Q: What surface of the target does the binder cover?

A: The target is the plasmid maintenance system killer protein from Posidoniimonas corsicana. The binder, a nanobody, lies against a strand near its C-terminus and the neighbouring loops, a patch mixing acidic and hydrophobic side chains. Every structure and outcome here is computed rather than measured.

Q: The target sequence is: MEVRHVDSDLEDAERNPEYRGALDRKRLRDFRKVMNVLRQVSNETELLRFRSLNYERLKGKRKHEHSVRTNKQWRLIFEIEKRGGPNNNVLVIKGIEDYH

The starting nanobody is: EVQLVESGGGLVQAGDSLRLSCTASGRTSSIFAVAWFRQAPGKEREFVSVIVTVNRKTDYADSVRGRFSISADSAKNTVYLQMNSLKPEDTAVYYCAVKHRISYYGLGDEDEYSHWGQGTQVTVSS

Modelled complex:
């Protein structure tokens, strides 16, 4: 899917091999693995095939947010921007937060 | 969860200084940023200052820049707001808040903050 970053540090983390920012090496590696999957899928429902990602849509006031696990502790939060077709949606990366 | 307790508020004269404290307890290891917000009677709550825990990067609202200073003592799980040259316009309830999401997006945006203290009153008389 197409990806848009709202946070320049996370954009740098994905794209810059010389990255030094908020993510340590372990979280950076996990983040990049998940980003590779997000860029390769055609739509968000394909994420359900990756059981370790534990893809879910959040509930209540956060129902516009989606999450995938980067590891046991951390999850990546994104929104979906509709572009007029199921395979034309854009993932808007919001940040990483502690799952528990 | 994380719990926040503000202290250091009070009544002072214009031109005086105060130091506010925000002490965090419980699950503190996942905090990305700590901010101060304030709310004057009849007004919207507004951003005052923020510190990012990983690199101690700071930012300030324009109305307080040069007068207020934010700092952290990680050994005490405490964030301070040093308020100098206080004005009657600084009269408000001051809240500390924590942001858990690792993102520099919206550091001044109250909607990005997940947990809030009860607030401490600051009153500046002329």
């Amino acid at each position: 899917m197409e990806v848009r970053h709202v946070d320049s540090d996370l954009e740098d983390a994905e794209r810059n091999p010389e990255y030094r920012g908020a993510l340590d090496r372990k979280r950076l590696r996990d983040f990049r693995k998940v980003m590779n999957v997000l860029r390769q899928v055609s739509n968000e429902t394909e994420l359900l095939r990756f059981r370790s990602l534990n893809y879910e849509r959040l509930k209540g006031k956060r129902k516009h947010e989606h999450s995938v696990r980067t590891n046991k502790q951390w999850r990546l939060i994104f929104e979906i921007e509709k572009r007029g077709g199921p395979n034309n949606n854009v993932l808007v990366i919001k940040g990483i937060e502690d799952y528990h | 969860e994380v719990q926040l307790v503000e202290s250091g508020g009070g009544l002072v004269q214009a031109g005086d200084s105060l130091r506010l404290s925000c002490t965090a307890s419980g699950r503190t290891s996942s905090i990305f940023a700590v901010a101060w917000f304030r709310q004057a009677p009849g007004k919207e709550r507004e951003f005052v200052s923020v510190i990012v825990t990983v690199n101690r990067k700071t930012d300030y609202a324009d109305s307080v820049r040069g007068r207020f200073s934010i700092s952290a003592d990680s050994a005490k799980n405490t964030v301070y707001l040093q308020m100098n040259s206080l004005k009657p316009e600084d009269t408000a309830v001051y809240y500390c808040a924590v942001k858990h999401r690792i993102s520099y997006y919206g550091l001044g945006d109250e909607d990005e903050y997940s947990h809030w203290g009860q607030g401490t009153q600051v009153t500046v008389s002329s």

How do they meet?

A: Mostly through CDR3, with residues numbered sequentially rather than by an antibody scheme. Binder R101 forms salt bridges with target E65 and E97, though it also lies near the like-charged target R62. Binder I102 rests against target L23, W74 and I96, and binder residues 103 to 105 run past target K94, V6, D7 and D9.

Q: Trial 1 makes two CDR3 replacements, H100->G and Y105->V. What happens?

A: The modelled interaction gets stronger, and this becomes the current lead. Binder position 100 only grazes the target either way. The tyrosine lay against target V6, while valine touches both V6 and D7, and binder V54 gains contact with target A22. This trial cannot divide the credit between the replacements.

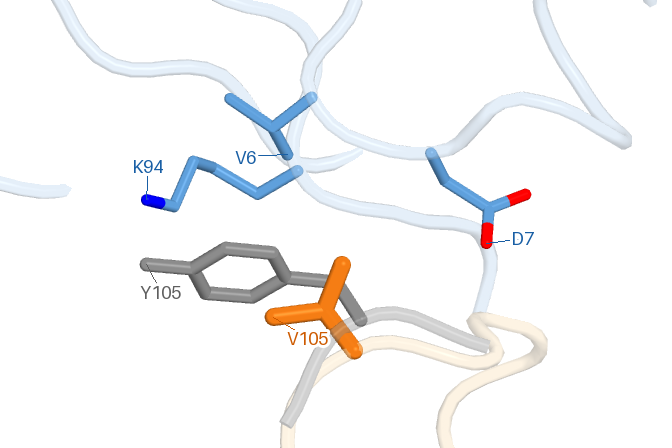
Y105->V beside target V6, D7 and K94, with the old side chain gray, the new one orange and target residues blue. Here and below, any dashes link polar atoms that lie close in one sampled model; a bond that most other predictions lack is treated as absent in the text.

Q: Trial 2 is S103->K, also in CDR3. How does it fare?

A: It is predicted to diminish binding sharply. Serine hydrogen-bonds to the backbone of target K94, whereas the lysine variant cannot be placed reliably. A long, positive side chain may fit poorly beside a target lysine.

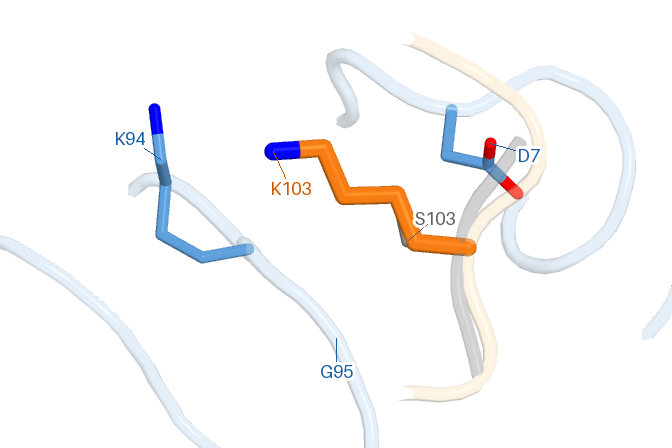
S103->K with target D7, K94 and G95.

Q: What about V105->E in trial 3?

A: The variant is a poorer predicted binder. Glutamate keeps valine's contacts with target V6 and D7, but brings a negative charge close to that aspartate, which probably repels it.

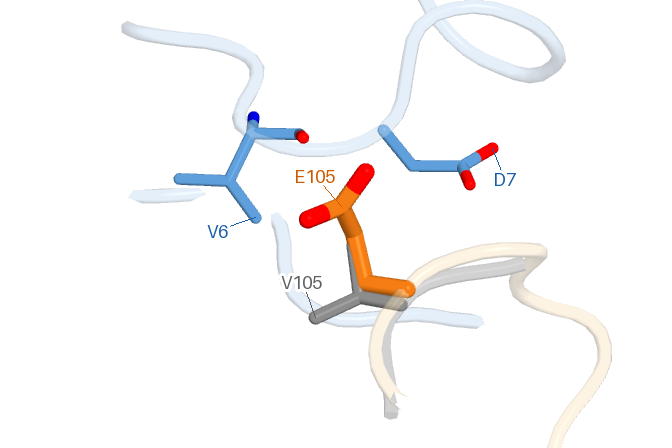
V105->E with target V6 and D7.

Q: And S103->T in trial 4?

A: It is predicted to be harmless but no help, so serine stays. Threonine gives up the hydrogen bond to the backbone of target K94 and leans on target D7 instead, perhaps an even trade.

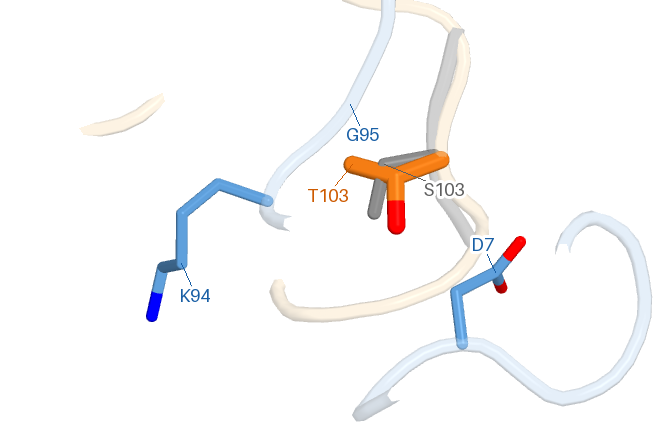
S103->T with target D7, K94 and G95.

Q: What does G100->S do in trial 5?

A: The modelled interaction gets weaker. Glycine brushes target W74, I96 and E97, and serine brushes just the latter two. Such faint contacts explain little; glycine may allow a backbone shape that suits the loop.

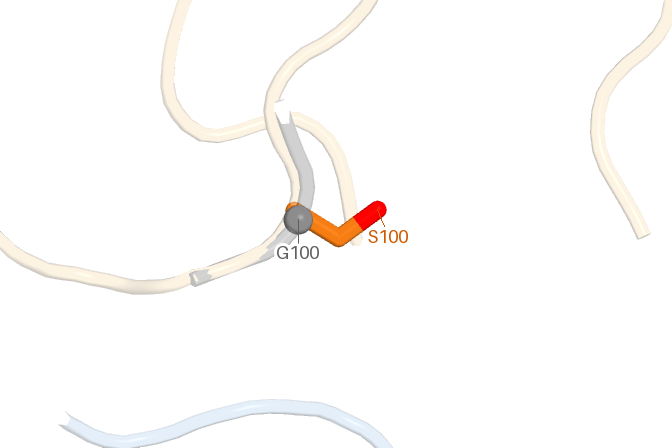
G100->S, with no target residue close enough to draw.

Q: Trial 6 combines G100->F and Y104->T in CDR3. What is the result?

A: The pair is predicted to be very harmful. Phenylalanine hardly reaches the target. Threonine keeps tyrosine's backbone hydrogen bond to target D7 and its contact with D9, and adds a hydrogen bond to D7. Binder S30, F32 and I102 gain contacts too, while binder R101 loses touch with target K94. Extra contacts evidently guarantee nothing, and neither replacement can be blamed alone.

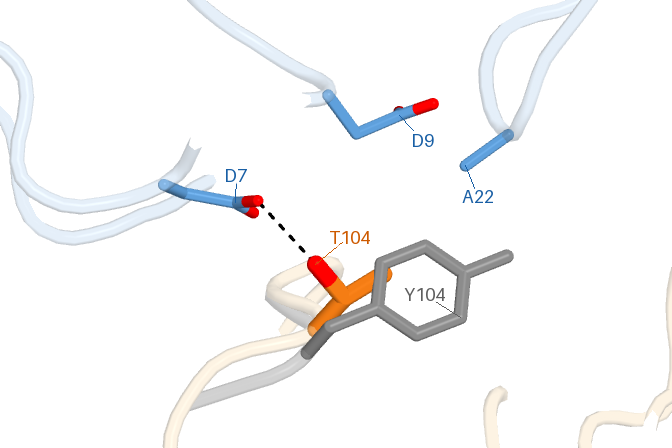
Y104->T with target D7, D9 and A22.

Q: How does trial 7, V105->L, turn out?

A: The variant is far less likely to bind, by the model. Leucine keeps valine's contact with target V6 but loses D7, and binder R101 shifts its packing from target K94 to E97. The longer side chain may nudge the loop out of place.

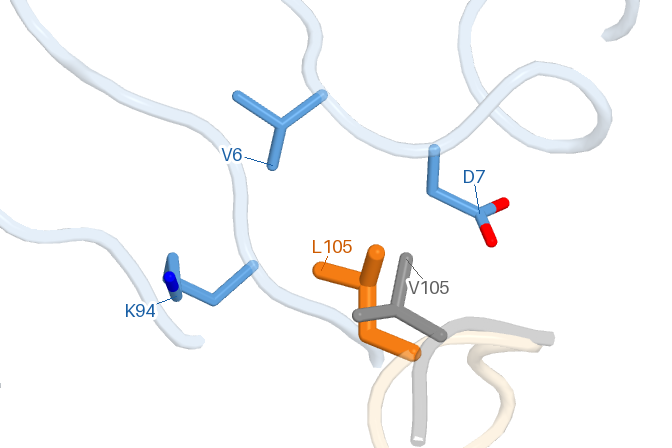
V105->L with target V6, D7 and K94.

Q: Trial 8 pairs F32->Y in CDR1 with G100->D. What follows?

A: The modelled interaction gets much weaker. Binder F32 skimmed target A22 and binder G100 sat near target E97, but the variant has no dependable placement. Aspartate near an acidic stretch could be unfavorable, although the tyrosine may also contribute.

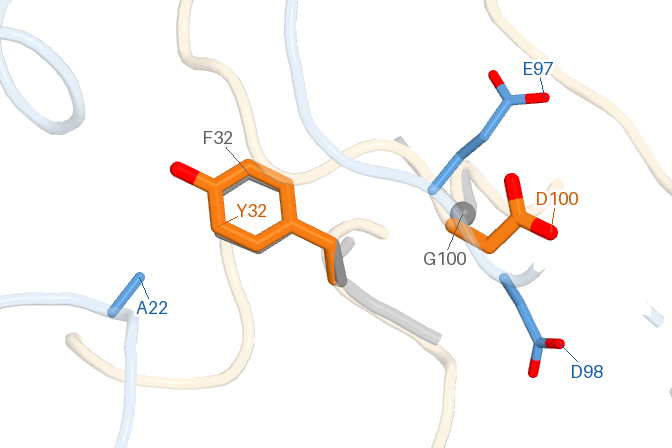
G100->D and F32->Y with target A22, E97 and D98.

Q: What of R101->L with S103->G, in trial 9?

A: Together they are predicted to diminish binding greatly, and the nanobody's position becomes uncertain. Leucine cannot make arginine's salt bridges to target E65 and E97, and glycine lacks serine's hydroxyl for bonding to the backbone of target K94. Either loss could matter.

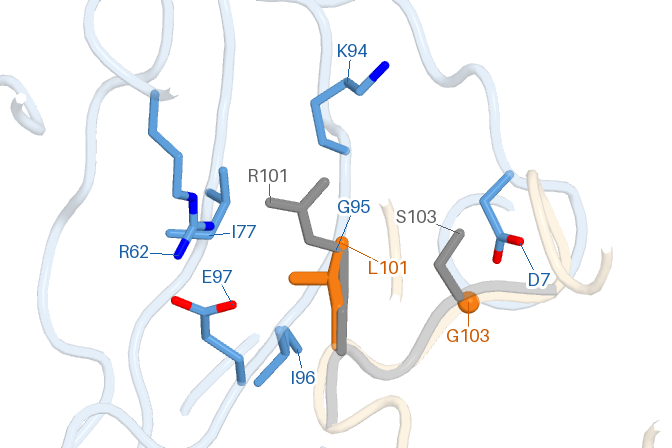
R101->L and S103->G with target D7, R62, K94 and E97 among the residues drawn.

Q: Trial 10 makes V54->L in CDR2. What is the outcome?

A: This is a poorer predicted binder. Both side chains rest on target A22, but with leucine, binder R101 loses contact with target K94. The added bulk may shift how the nanobody sits.

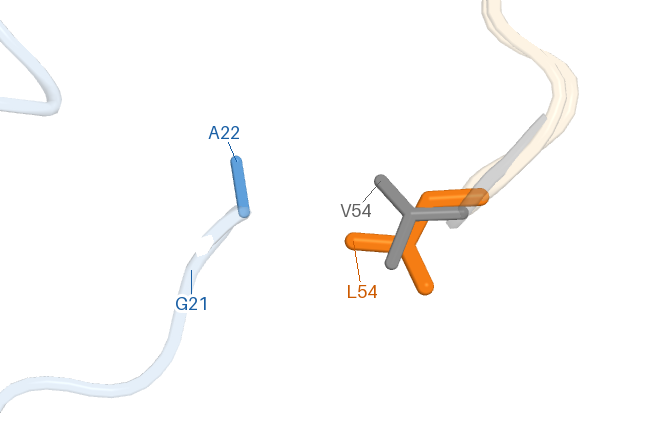
V54->L with target G21 and A22.

Q: What does S103->N do in trial 11?

A: It is predicted to boost binding, and joins the current lead. Asparagine keeps serine's hydrogen bond to the backbone of target K94 and also lies against target D7. Its amide seems to reach far enough to do both, where serine and threonine each managed only one.

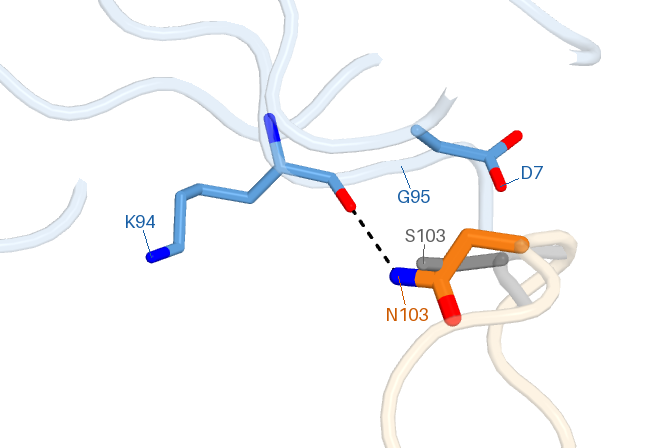
S103->N with target D7, K94 and G95.

Q: And I102->T, in CDR3, for trial 12?

A: The modelled interaction gets far weaker. Isoleucine nestles against target L23, W74 and I96, and forms a backbone-to-backbone hydrogen bond with I96. Threonine loses that bond and merely brushes W74 and I96, while binder V105 loses target D7. A smaller, polar side chain probably fills this hydrophobic spot poorly.

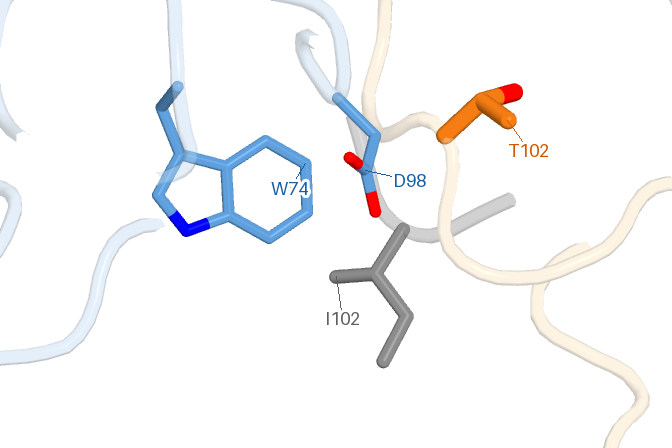
I102->T with target W74 and D98, the old binder laid onto the new pose.

Q: Trial 13 is N55->D in CDR2. How does it fare?

A: The variant is more likely to bind, by the model, and becomes the current lead. Neither asparagine nor aspartate makes lasting contact with the target, so the contacts do not explain the gain.

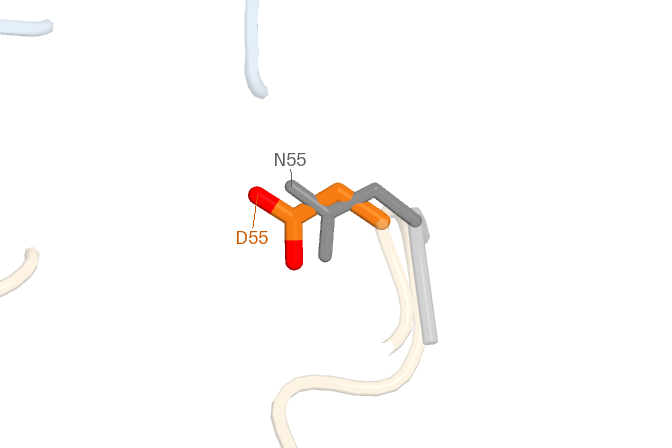
N55->D, with no target residue close enough to draw.

Q: Trial 14 makes I102->T with binder D55 in place. What happens?

A: It is predicted to be severely harmful. Isoleucine's fit against target L23, W74 and I96 gives way to a complex too uncertain to describe, again suggesting that this side chain anchors the loop.

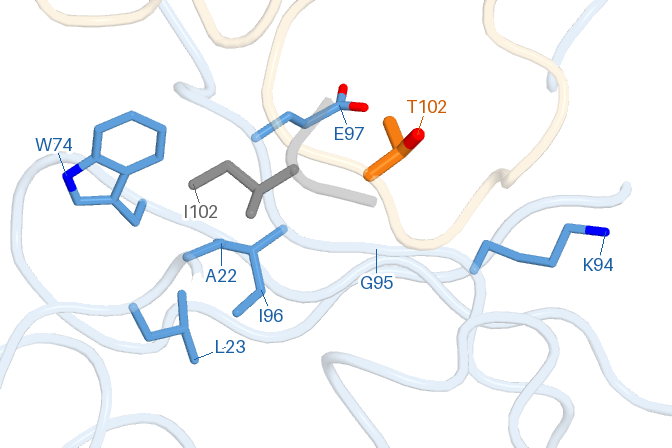
I102->T near target L23, W74 and I96, the variant laid onto the earlier design's pose.

Q: What about trial 15, with S29->N in CDR1 plus I102->T?

A: The result is a much poorer predicted binder. Binder S29 had only fleeting contact with target Q73 and W74, and the variant finds no trustworthy position. Losing the isoleucine had a similar effect alone, so little can be learned about the asparagine.

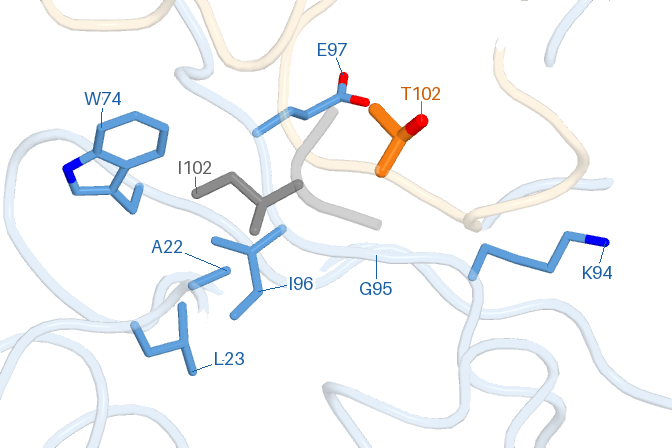
I102->T near target L23, W74 and I96, with this variant laid onto the earlier design's pose.

Q: Trial 16 restores a starting residue with V105->Y. What is the effect?

A: The modelled interaction gets much weaker. Tyrosine keeps valine's contacts with target V6 and D7 and reaches target K94, but binder R101 loses K94. As with leucine, bulk here seems to disturb the loop, which suggests that valine contributed in trial 1.

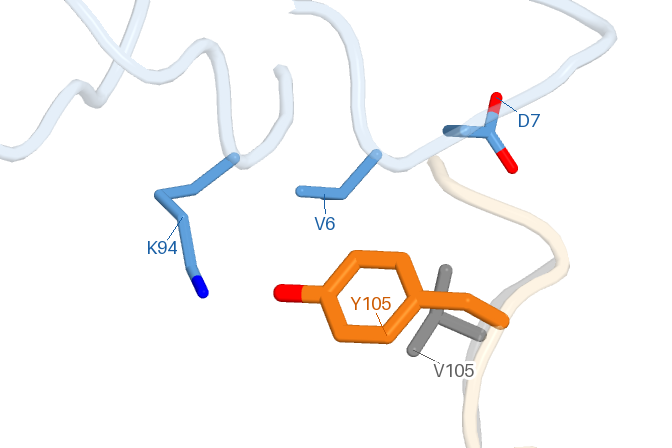
V105->Y with target V6, D7 and K94.

Q: How does S29->V do in trial 17?

A: It is predicted to diminish binding. Serine grazed target Q73 and W74, whereas valine grazes target D98. Binder R27 loses its salt bridge with target D98 and its contact with target H100, and binder S30 moves from target D98 to W74. The cost probably comes from this rearrangement of CDR1.

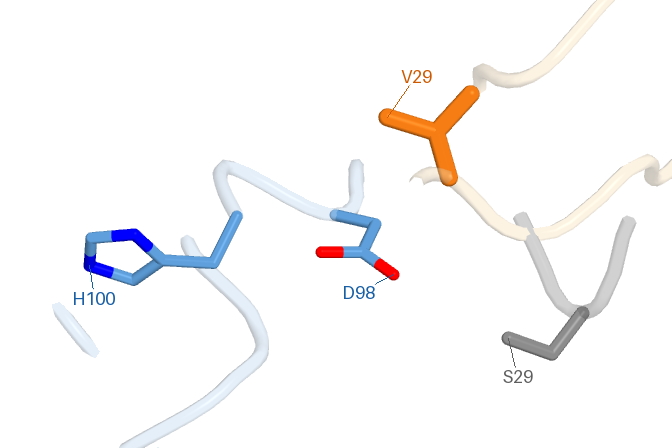
S29->V with target D98 and H100, the old binder laid onto the new pose.

Q: Trial 18 restores two starting residues, with G100->H and N103->S. What follows?

A: The variant is much less likely to bind, by the model. Histidine, like glycine, only skims target I96 and E97. Serine keeps the hydrogen bond to the backbone of target K94 but lacks asparagine's contact with target D7. That fits trial 11, though the histidine's share is not isolated.

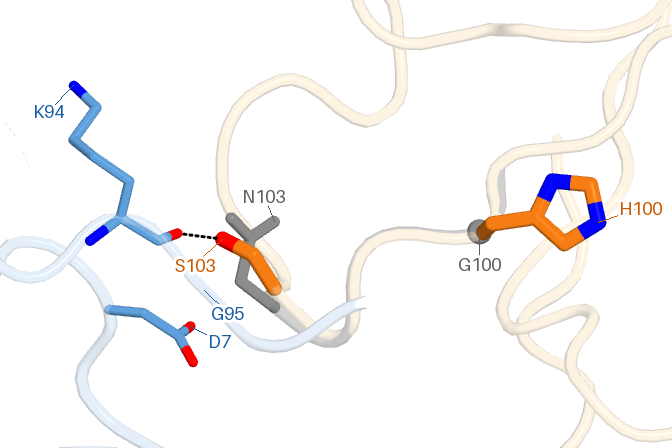
N103->S and G100->H with target D7, K94 and G95.

Q: Which design is best overall?

A: The lead from trial 13, carrying N55->D, H100->G, S103->N and Y105->V. It is a far better predicted binder than the start, with a confidently modelled interface.

Its sequence is: EVQLVESGGGLVQAGDSLRLSCTASGRTSSIFAVAWFRQAPGKEREFVSVIVTVDRKTDYADSVRGRFSISADSAKNTVYLQMNSLKPEDTAVYYCAVKGRINYVGLGDEDEYSHWGQGTQVTVSS

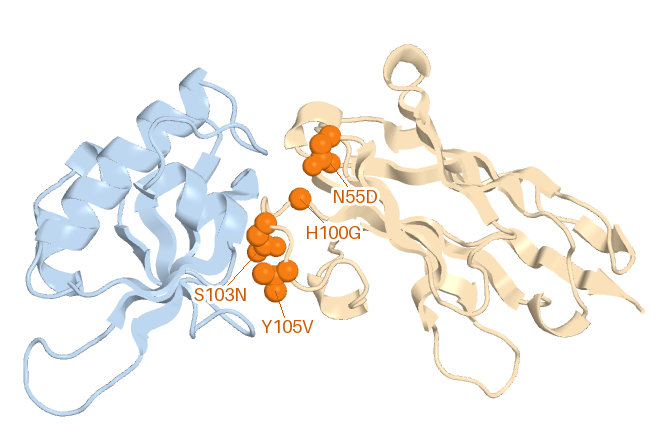
The whole final complex, with the target pale blue, the binder pale orange and side chains that differ from the start as orange spheres.

Q: What does this target want from a binder?

A: The predictions favor a CDR3 anchored by hydrophobic I102, set against target L23, W74 and I96 and backbone-bonded to I96. Beside it, positive binder R101 pairs with target E65 and E97, and binder Y104 meets target D7, D9 and A22, though neither was replaced alone. Binder position 103 does best with a modest polar side chain, asparagine, touching both target D7 and the K94 backbone. Binder position 105 suits compact, uncharged valine against target V6 and D7, and position 100 suits glycine.

At the edges, the favored design keeps binder V54 and F32 on target A22, and binder S29 in a CDR1 whose R27 pairs with target D98. Binder D55 is favored for no visible reason. In the binder, the predictions argue against threonine at 102, lysine at 103, bulk or negative charge at 105, serine at 100, leucine at 54 and valine at 29.